Scientist: The target is the addiction module toxin RelE from the Microgenomates group: MYEIILSPLAVKRYKRIGTKEQPKADRKIESLSNNPFIGKALSGEYKGRFSLRAWPLRIIYTIDREAQTVTIITINYRGSVYKN

The starting binder is a nanobody: QVQLQESGGGLVQAGSSLRLACAATGSIRYINIMGWYRQAPGKQRGMVAIIKSDGTINYADSVKGRFTISRDNAKNTVYLQMNSLKPEDTATYYCHAGIEVSGLPPGFYKLYWGQGTQVTVSS

Folding the sequences together gives this model.
């Protein structure tokens, strides 16, 4: 029902998903098309965004009910830490 | 406005070959990633092969050495050459693509799935 759109940052991250994680990531993203409210709503400065766990990944996204779109803002590996 | 259409599936005997094609049509600016996934009854959809815009190719371990993904950018088409087919390869095969379409800001992509094509391998 909802169309899935990836922001430029999300596209960059999506391309870097490892082979073992790719099928799970794709299944989780597709589940948002069916029901975008399965993620947890974020609060504070991130109000209006949602988080969906796809261990070891975390998907951050927004919902536009009028347009019937989900925009993936970023996809992060859990425990991603700046190492430089 | 963009459609992915798979073709080339069928019923074949073990040891045979098939070639799947997936053509992307519509208002396409750029195709970032294309690939093949498959789903057998009672199982989750799994990755088979992915080809990225920079030429990087990834295969599932179960198909390495038997399957080859390739891309014809002039036709916006990805192919899956499937050799030495086994009954375990029986599944619905789906094309998947990330596509920059007209009407989105630059760098934003939509994800698309094809409707699937059935591959059945009998022993």
């Amino acid at each position: 029902m909802y169309e899935i759109i990836l922001s430029p940052l999300a596209v960059k991250r999506y391309k870097r998903i490892g082979t073992k994680e790719q099928p799970k990531a794709d299944r989780k993203i597709e589940s948002l098309s069916n029901n975008p409210f399965i993620g947890k709503a974020l609060s504070g400065e991130y109000k209006g965004r949602f988080s969906l766990r796809a261990w070891p990944l975390r998907i951050i996204y927004t919902i536009d009910r009028e347009a019937q779109t989900v925009t993936i803002i970023t996809i992060n590996y859990r425990g991603s830490v700046y190492k430089n | 406005q963009v459609q992915l259409q798979e073709s080339g599936g069928g019923l074949v005997q073990a040891g045979s070959s098939l070639r799947l094609a997936c053509a992307a049509t519509g208002s396409i600016r750029y195709i970032n990633i294309m690939g093949w996934y498959r789903q057998a009854p009672g199982k989750q959809r799994g990755m088979v092969a992915i080809i990225k815009s920079d030429g990087t190719i990834n295969y599932a371990d179960s198909v390495k050495g038997r399957f080859t993904i390739s891309r014809d950018n002039a036709k916006n088409t990805v192919y899956l050459q499937m050799n030495s087919l086994k009954p375990e390869d029986t599944a619905t095969y789906y094309c998947h693509a990330g596509i920059e379409v007209s009407g989105l800001p630059p760098g934003f992509y939509k994800l698309y799935w094809g409707q699937g094509t059935q591959v059945t391998v009998s022993s």

Where does it sit?

Colleague: Its CDR3 loop pairs with the target strand running from E3 to L6, while other loops and framework residues meet the helices bearing target Y14, K15, D26 and E30. Numbering is sequential along each chain, not an antibody scheme. The complexes are modeled, so every contact and binding outcome is a prediction rather than a measurement.

Scientist: In CDR3, H96 hydrogen-bonds to target Y14, while Y109 pairs backbones with target L6 and touches V11. Would H96S+Y109F hurt how the binder sticks?

Colleague: No, the prediction is no real effect, so the start remains the running best. S96 has no stable contact, while F109 keeps the backbone bond and touches target L6 and V11. Target E30 trades its bond with binder W113 for a salt bridge with binder R45. The histidine's bond and the tyrosine's hydroxyl seem dispensable here.

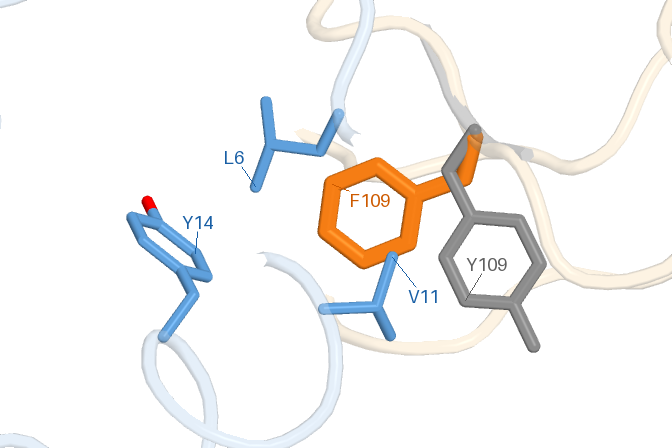
Y109F beside target L6, V11 and Y14, with the old side chain gray, the new orange and target residues blue. These views use one predicted model apiece and draw its polar contacts as dashes; the text goes by what most predictions agree on, which may be fewer bonds.

Scientist: CDR2's I50 touches target Q22. In CDR3, K110 salt-bridges target E3, and L111 pairs with target I4 while nestling against L6 and Y14. I50Y+K110W+L111R: keep or toss?

Colleague: Toss; predicted binding worsens greatly. No reliable pose emerges. Losing a salt bridge while pushing charge into a hydrophobic patch is a plausible cause.

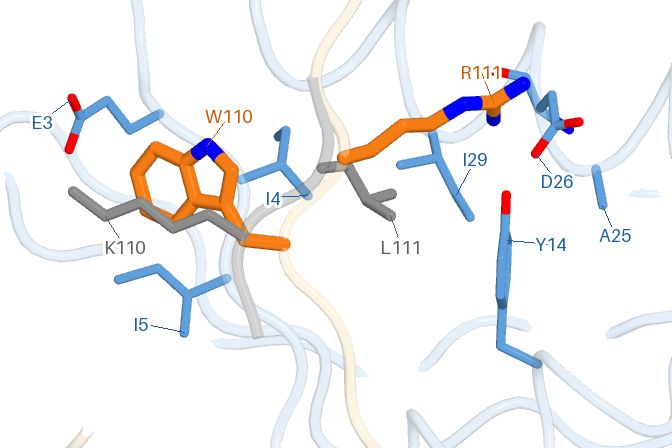
L111R and K110W laid onto the earlier pose, near target E3, I4, Y14 and I29.

Scientist: CDR3's F108 lies against target I5, S7 and P8, and Y109 against target V11. Is F108L+Y109Q bad news for binding?

Colleague: Yes, it's predicted to be very bad news. The binder can't be placed with confidence. Removing both rings may leave too little nonpolar surface to seat the loop.

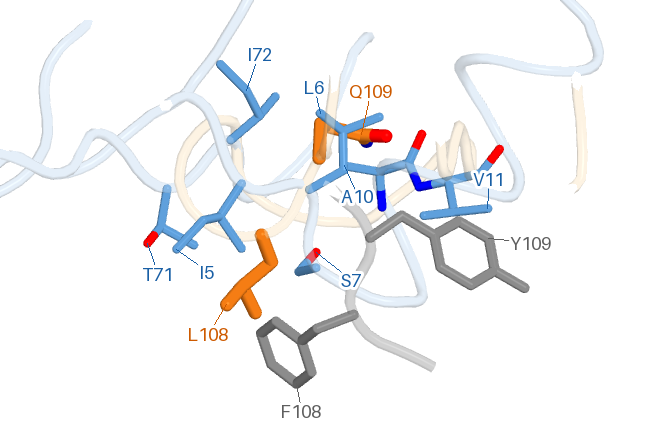
F108L+Y109Q laid onto the earlier pose, near target I5, L6, S7 and V11.

Scientist: CDR2's K52 bonds to the backbone of target K15, while CDR3's L104 and F108 touch target I5. Is K52D+L104I+F108P harmful or helpful?

Colleague: Very harmful, the prediction says, with no trustworthy pose. Proline may distort the paired segment, and aspartate reverses a charge, but their effects can't be separated.

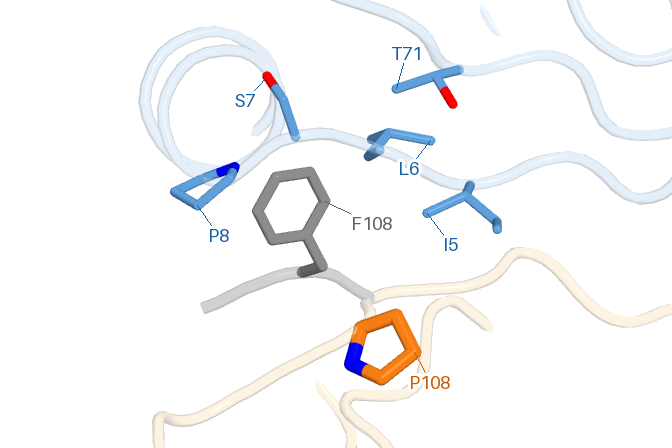
F108P with target I5, S7, P8 and T71.

Scientist: Binder F108 rests on target I5, S7 and P8, and binder L111 on target I4, L6 and Y14. Is F108I+L111R likely to hurt the interaction?

Colleague: Yes, it's expected to hurt badly, and the binder's placement becomes uncertain. Both variants with arginine at 111 fare poorly, suggesting that this nonpolar patch resists charge, though losing the ring at 108 could also be responsible.

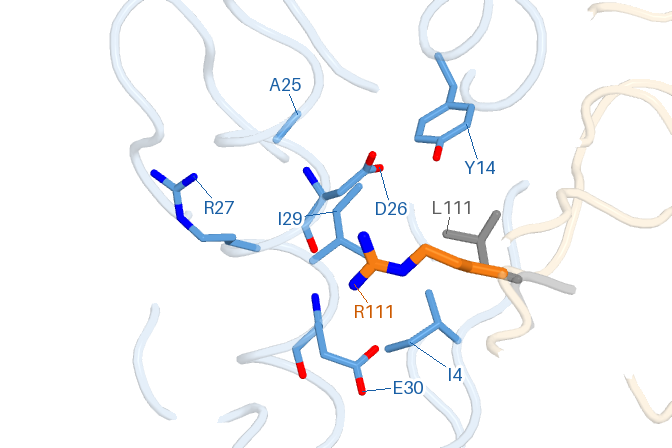
L111R laid onto the earlier pose, near target I4, Y14, D26 and I29.

Scientist: With binder H96 bonded to target Y14 and binder F108 covering target I5, S7 and P8, tell me plainly whether H96N+F108Y helps or harms.

Colleague: Neither, really; predicted binding stays about the same, so the start stands. N96 loses the bond, while Y108 covers the same residues, probably because tyrosine preserves the flat ring.

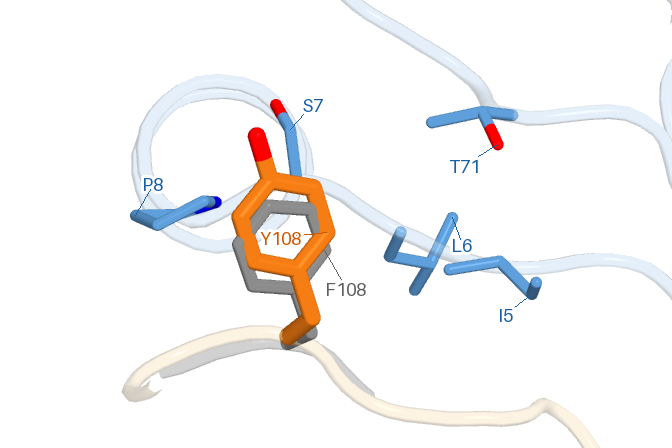
F108Y with target I5, S7 and P8.

Scientist: CDR1's N32 leans on target K15, and CDR3's F108 still covers target I5, S7 and P8. Would N32S+F108W hurt binding?

Colleague: No, it's predicted to help, and this becomes the running best. S32 only grazes target K15, but W108 keeps the old contacts and adds target L6 and T71. Binder N58 also gains a hydrogen bond to target T19. The broader ring is a plausible reason, although the two substitutions arrive together.

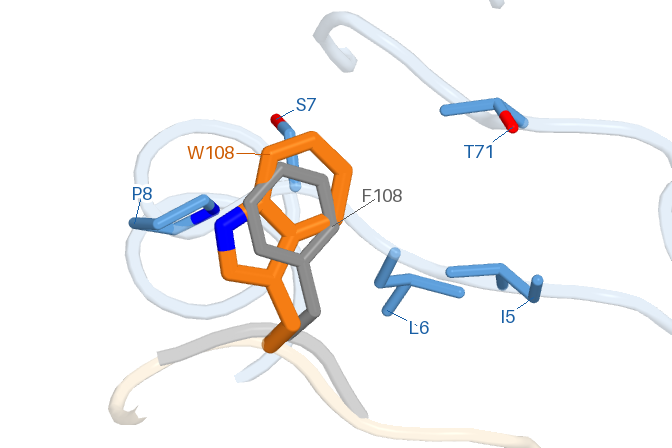
F108W with target I5, L6, S7, P8 and T71.

Scientist: Now binder S32 grazes target K15, binder K52 bonds to that residue's backbone, and binder L104 brushes target I5. S32R+K52G+L104F: keep or toss?

Colleague: Toss; computed binding is much worse. There is no dependable pose, so contacts can't explain it. Arginine might repel target K15, or glycine might loosen CDR2.

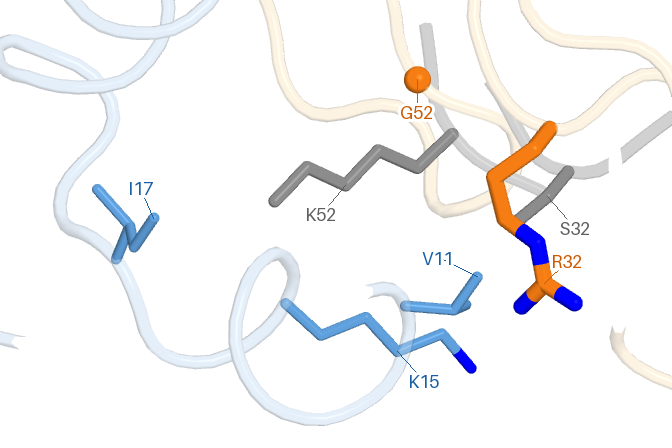
S32R and K52G with target V11, K15 and I17.

Scientist: CDR1's Y30 has no lasting target contact, while CDR3's K110 salt-bridges target E3 and lies along I5. Is Y30F+K110G bad news?

Colleague: Yes, predicted binding falls sharply, and no convincing pose appears. Glycine gives up the salt bridge and adds flexibility beside the paired backbone, which may be costly in this design. An indirect effect of Y30F can't be excluded.

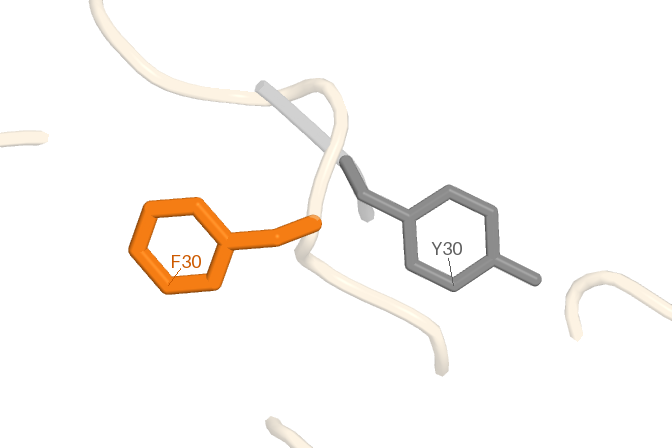
Y30F laid onto the earlier pose, with no target residue near enough to draw.

Scientist: CDR2's N58 bonds to and rests against target T19, and CDR3's W108 spans target I5 through P8, plus T71. Is N58S+W108Y harmful or helpful?

Colleague: Neither, by the prediction, so the running best keeps N58 and W108. S58 retains the hydrogen bond, while Y108 gives up target L6 and T71. An aromatic ring at 108 may therefore matter more than tryptophan's extra reach.

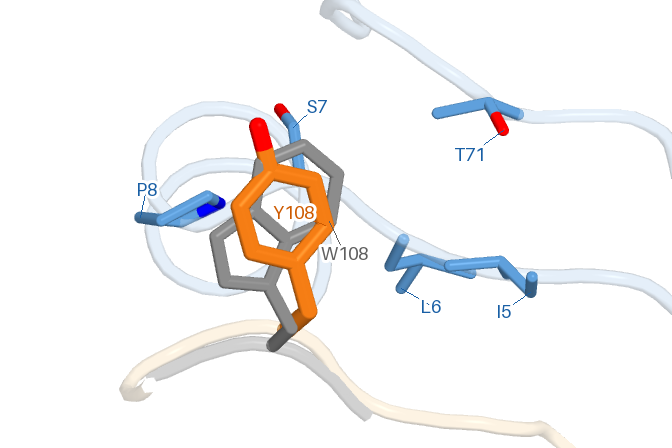
W108Y with target I5, L6, S7, P8 and T71.

Scientist: CDR1's I33 touches target Y14 and K15. In CDR3, G98 makes no stable contact, and K110 holds its salt bridge to target E3. Is I33K+G98L+K110G likely to hurt the interaction?

Colleague: No, it's expected to help greatly, and all three substitutions join the running best. K33 hydrogen-bonds to target Y14 and lies against it, while L98 covers target Y14 and K15. G110 only skims the strand, but binder Y112 now bonds to target E3. Binder M47, I50 and K52 lose contacts with target P23, Q22 and the K15 backbone, respectively. Since K110G also appears in a much poorer variant, its effect may depend on context; the new packing around target Y14 probably outweighs the lost salt bridge.

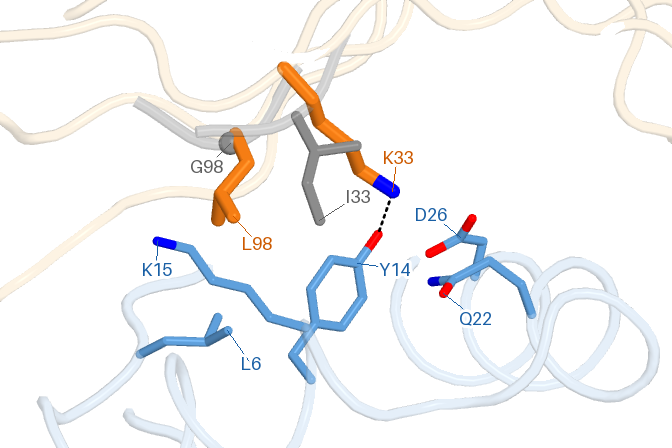
I33K and G98L with target L6, Y14, K15, Q22 and D26.

Scientist: In CDR3, L98 now covers target Y14 and K15, G107 skims target L6 through P8 and V11, and Y109 pairs with target L6 and touches V11. Tell me plainly whether L98I+G107M+Y109G helps or harms.

Colleague: It harms predicted binding severely. I98 touches target I5 instead of the helix, and M107 merely brushes target I4. G109 pairs backbones with target I4 and L6 but has no side chain for V11. Binder W108 also loses target L6, and binder Y112 loses target E3. Backbone pairing alone seems insufficient without the surrounding side-chain packing.

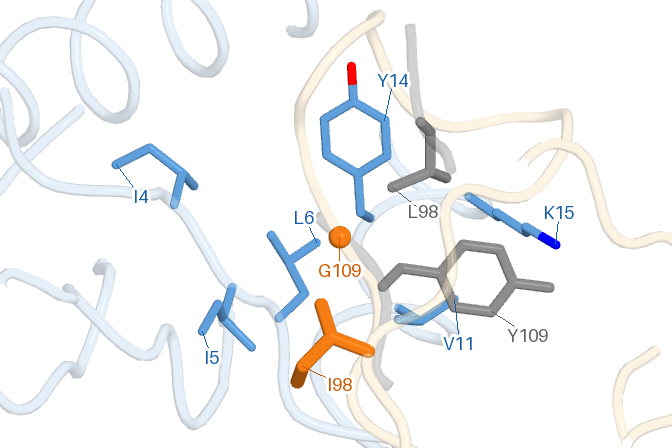
Y109G and L98I with target I4, I5, L6, V11, Y14 and K15.

Scientist: Binder L98 sits on target Y14 and K15, and binder L104 on target I5. Would L98N+L104V hurt how it sticks?

Colleague: Yes, it's predicted to hurt a lot. The binder adopts a different pose, with N98 grazing target I5 and V104 grazing target L6, V11 and Y14. A polar amide may be a poor replacement for leucine against the tyrosine ring, though the shorter side chain at 104 could contribute.

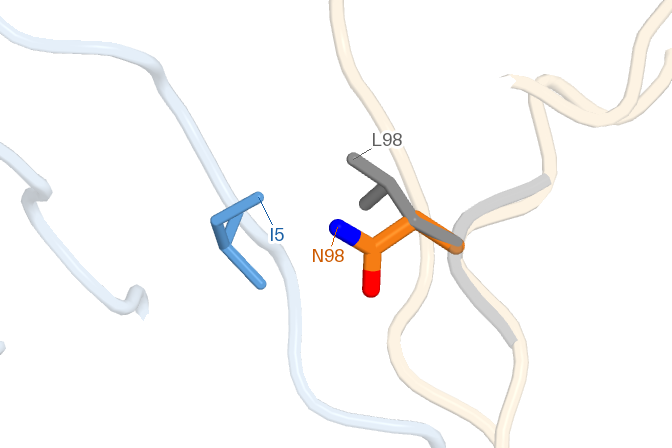
L98N near target I5, with the old binder laid onto the new pose.

Scientist: Binder S32 brushes target K15, binder G110 skims target I4 and I5, and CDR3's Y112 bonds to and rests on target E3. S32A+G110S+Y112F: keep or toss?

Colleague: Toss; modeled binding is far weaker. A32 and S110 make only faint contacts, F112 has no lasting one, and binder L98 loses target K15. Phenylalanine lacks the hydroxyl for target E3, and serine may restrict a backbone shape that glycine allows. Either could matter.

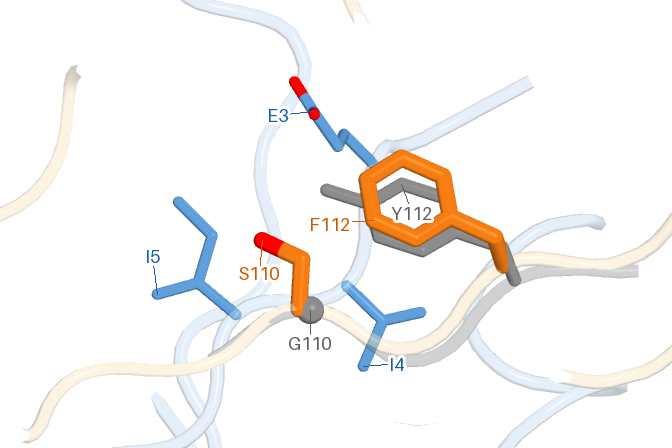
G110S and Y112F with target E3, I4 and I5.

Scientist: Binder L111 pairs with target I4 and tucks against L6, Y14 and I29, while binder Y112 holds target E3. Is L111F+Y112I bad news?

Colleague: No, it's predicted to be neither good nor bad, so the running best is unchanged. F111 keeps the pairing and packing, adding side-chain contact with target I4 and D26, while I112 lets go of target E3. Binder K33 gains bonds to target Q22 and D26, and binder Y37 reaches target P23. Binder H96 loses its bond to target Y14, and binder L98 loses target K15. Gains may offset losses, so the E3 bond doesn't look indispensable.

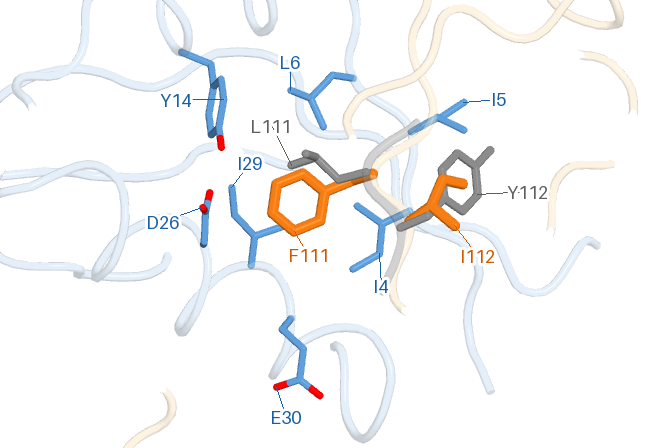
L111F+Y112I with target I4, L6, Y14, D26 and I29.

Scientist: Binder Y109 and L111 pair with the target strand and touch target V11, L6, Y14 and I29, and binder Y112 bonds to target E3. Is Y109F+L111I+Y112H harmful or helpful?

Colleague: Very harmful, according to the prediction. F109 and I111 keep the same contacts, and H112 still touches target E3 without the hydrogen bond. That bond may be missed when nothing replaces it, or isoleucine may fit less well, but the contacts don't explain so large a drop.

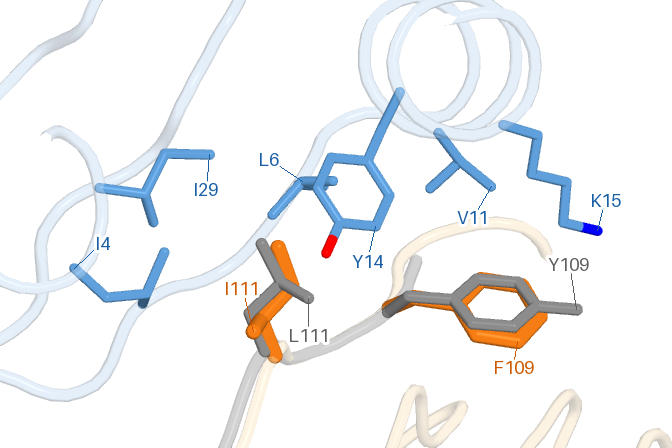
L111I and Y109F with target I4, L6, V11, Y14 and I29.

Scientist: Which design is best overall?

Colleague: The one carrying N32S+I33K+G98L+F108W+K110G. It is predicted to bind far better than the start, with a confidently modeled interface: QVQLQESGGGLVQAGSSLRLACAATGSIRYISKMGWYRQAPGKQRGMVAIIKSDGTINYADSVKGRFTISRDNAKNTVYLQMNSLKPEDTATYYCHALIEVSGLPPGWYGLYWGQGTQVTVSS

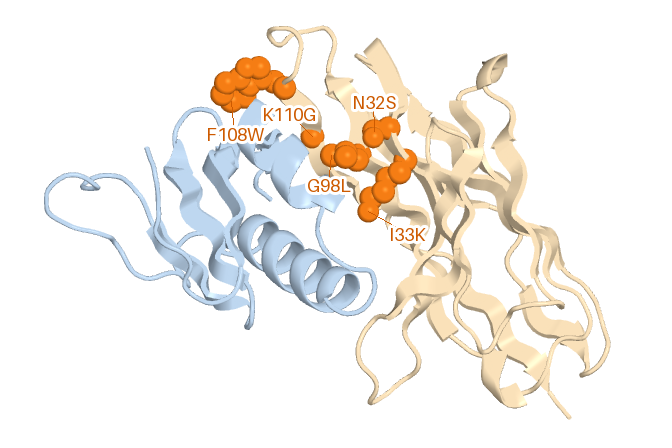
The whole final complex, with the target pale blue, the binder pale orange and side chains that differ from the start as orange spheres.

Scientist: What does this target want from a binder?

Colleague: The predictions favor a CDR3 whose backbone at 109 and 111 pairs with target L6 and I4, supported by nonpolar side chains. That means an aromatic ring at 108 over target I5, S7 and P8, another at 109 against target V11, and leucine or phenylalanine at 111 against target L6, Y14 and I29.

They also favor surrounding target Y14 with binder K33 and L98, accompanied by G110 and a tyrosine at 112 that bonds to target E3. Framework Y37, Q44, R45 and W113 complete the site along target D26, R27 and E30, while the hydrogen bond from binder H96 appears optional.

They disfavor variants that put arginine at 111, strip the rings from 108 or 109, replace L98, or give up the bond to target E3 without new contacts elsewhere. Those substitutions always come with others, so each warning is an inference.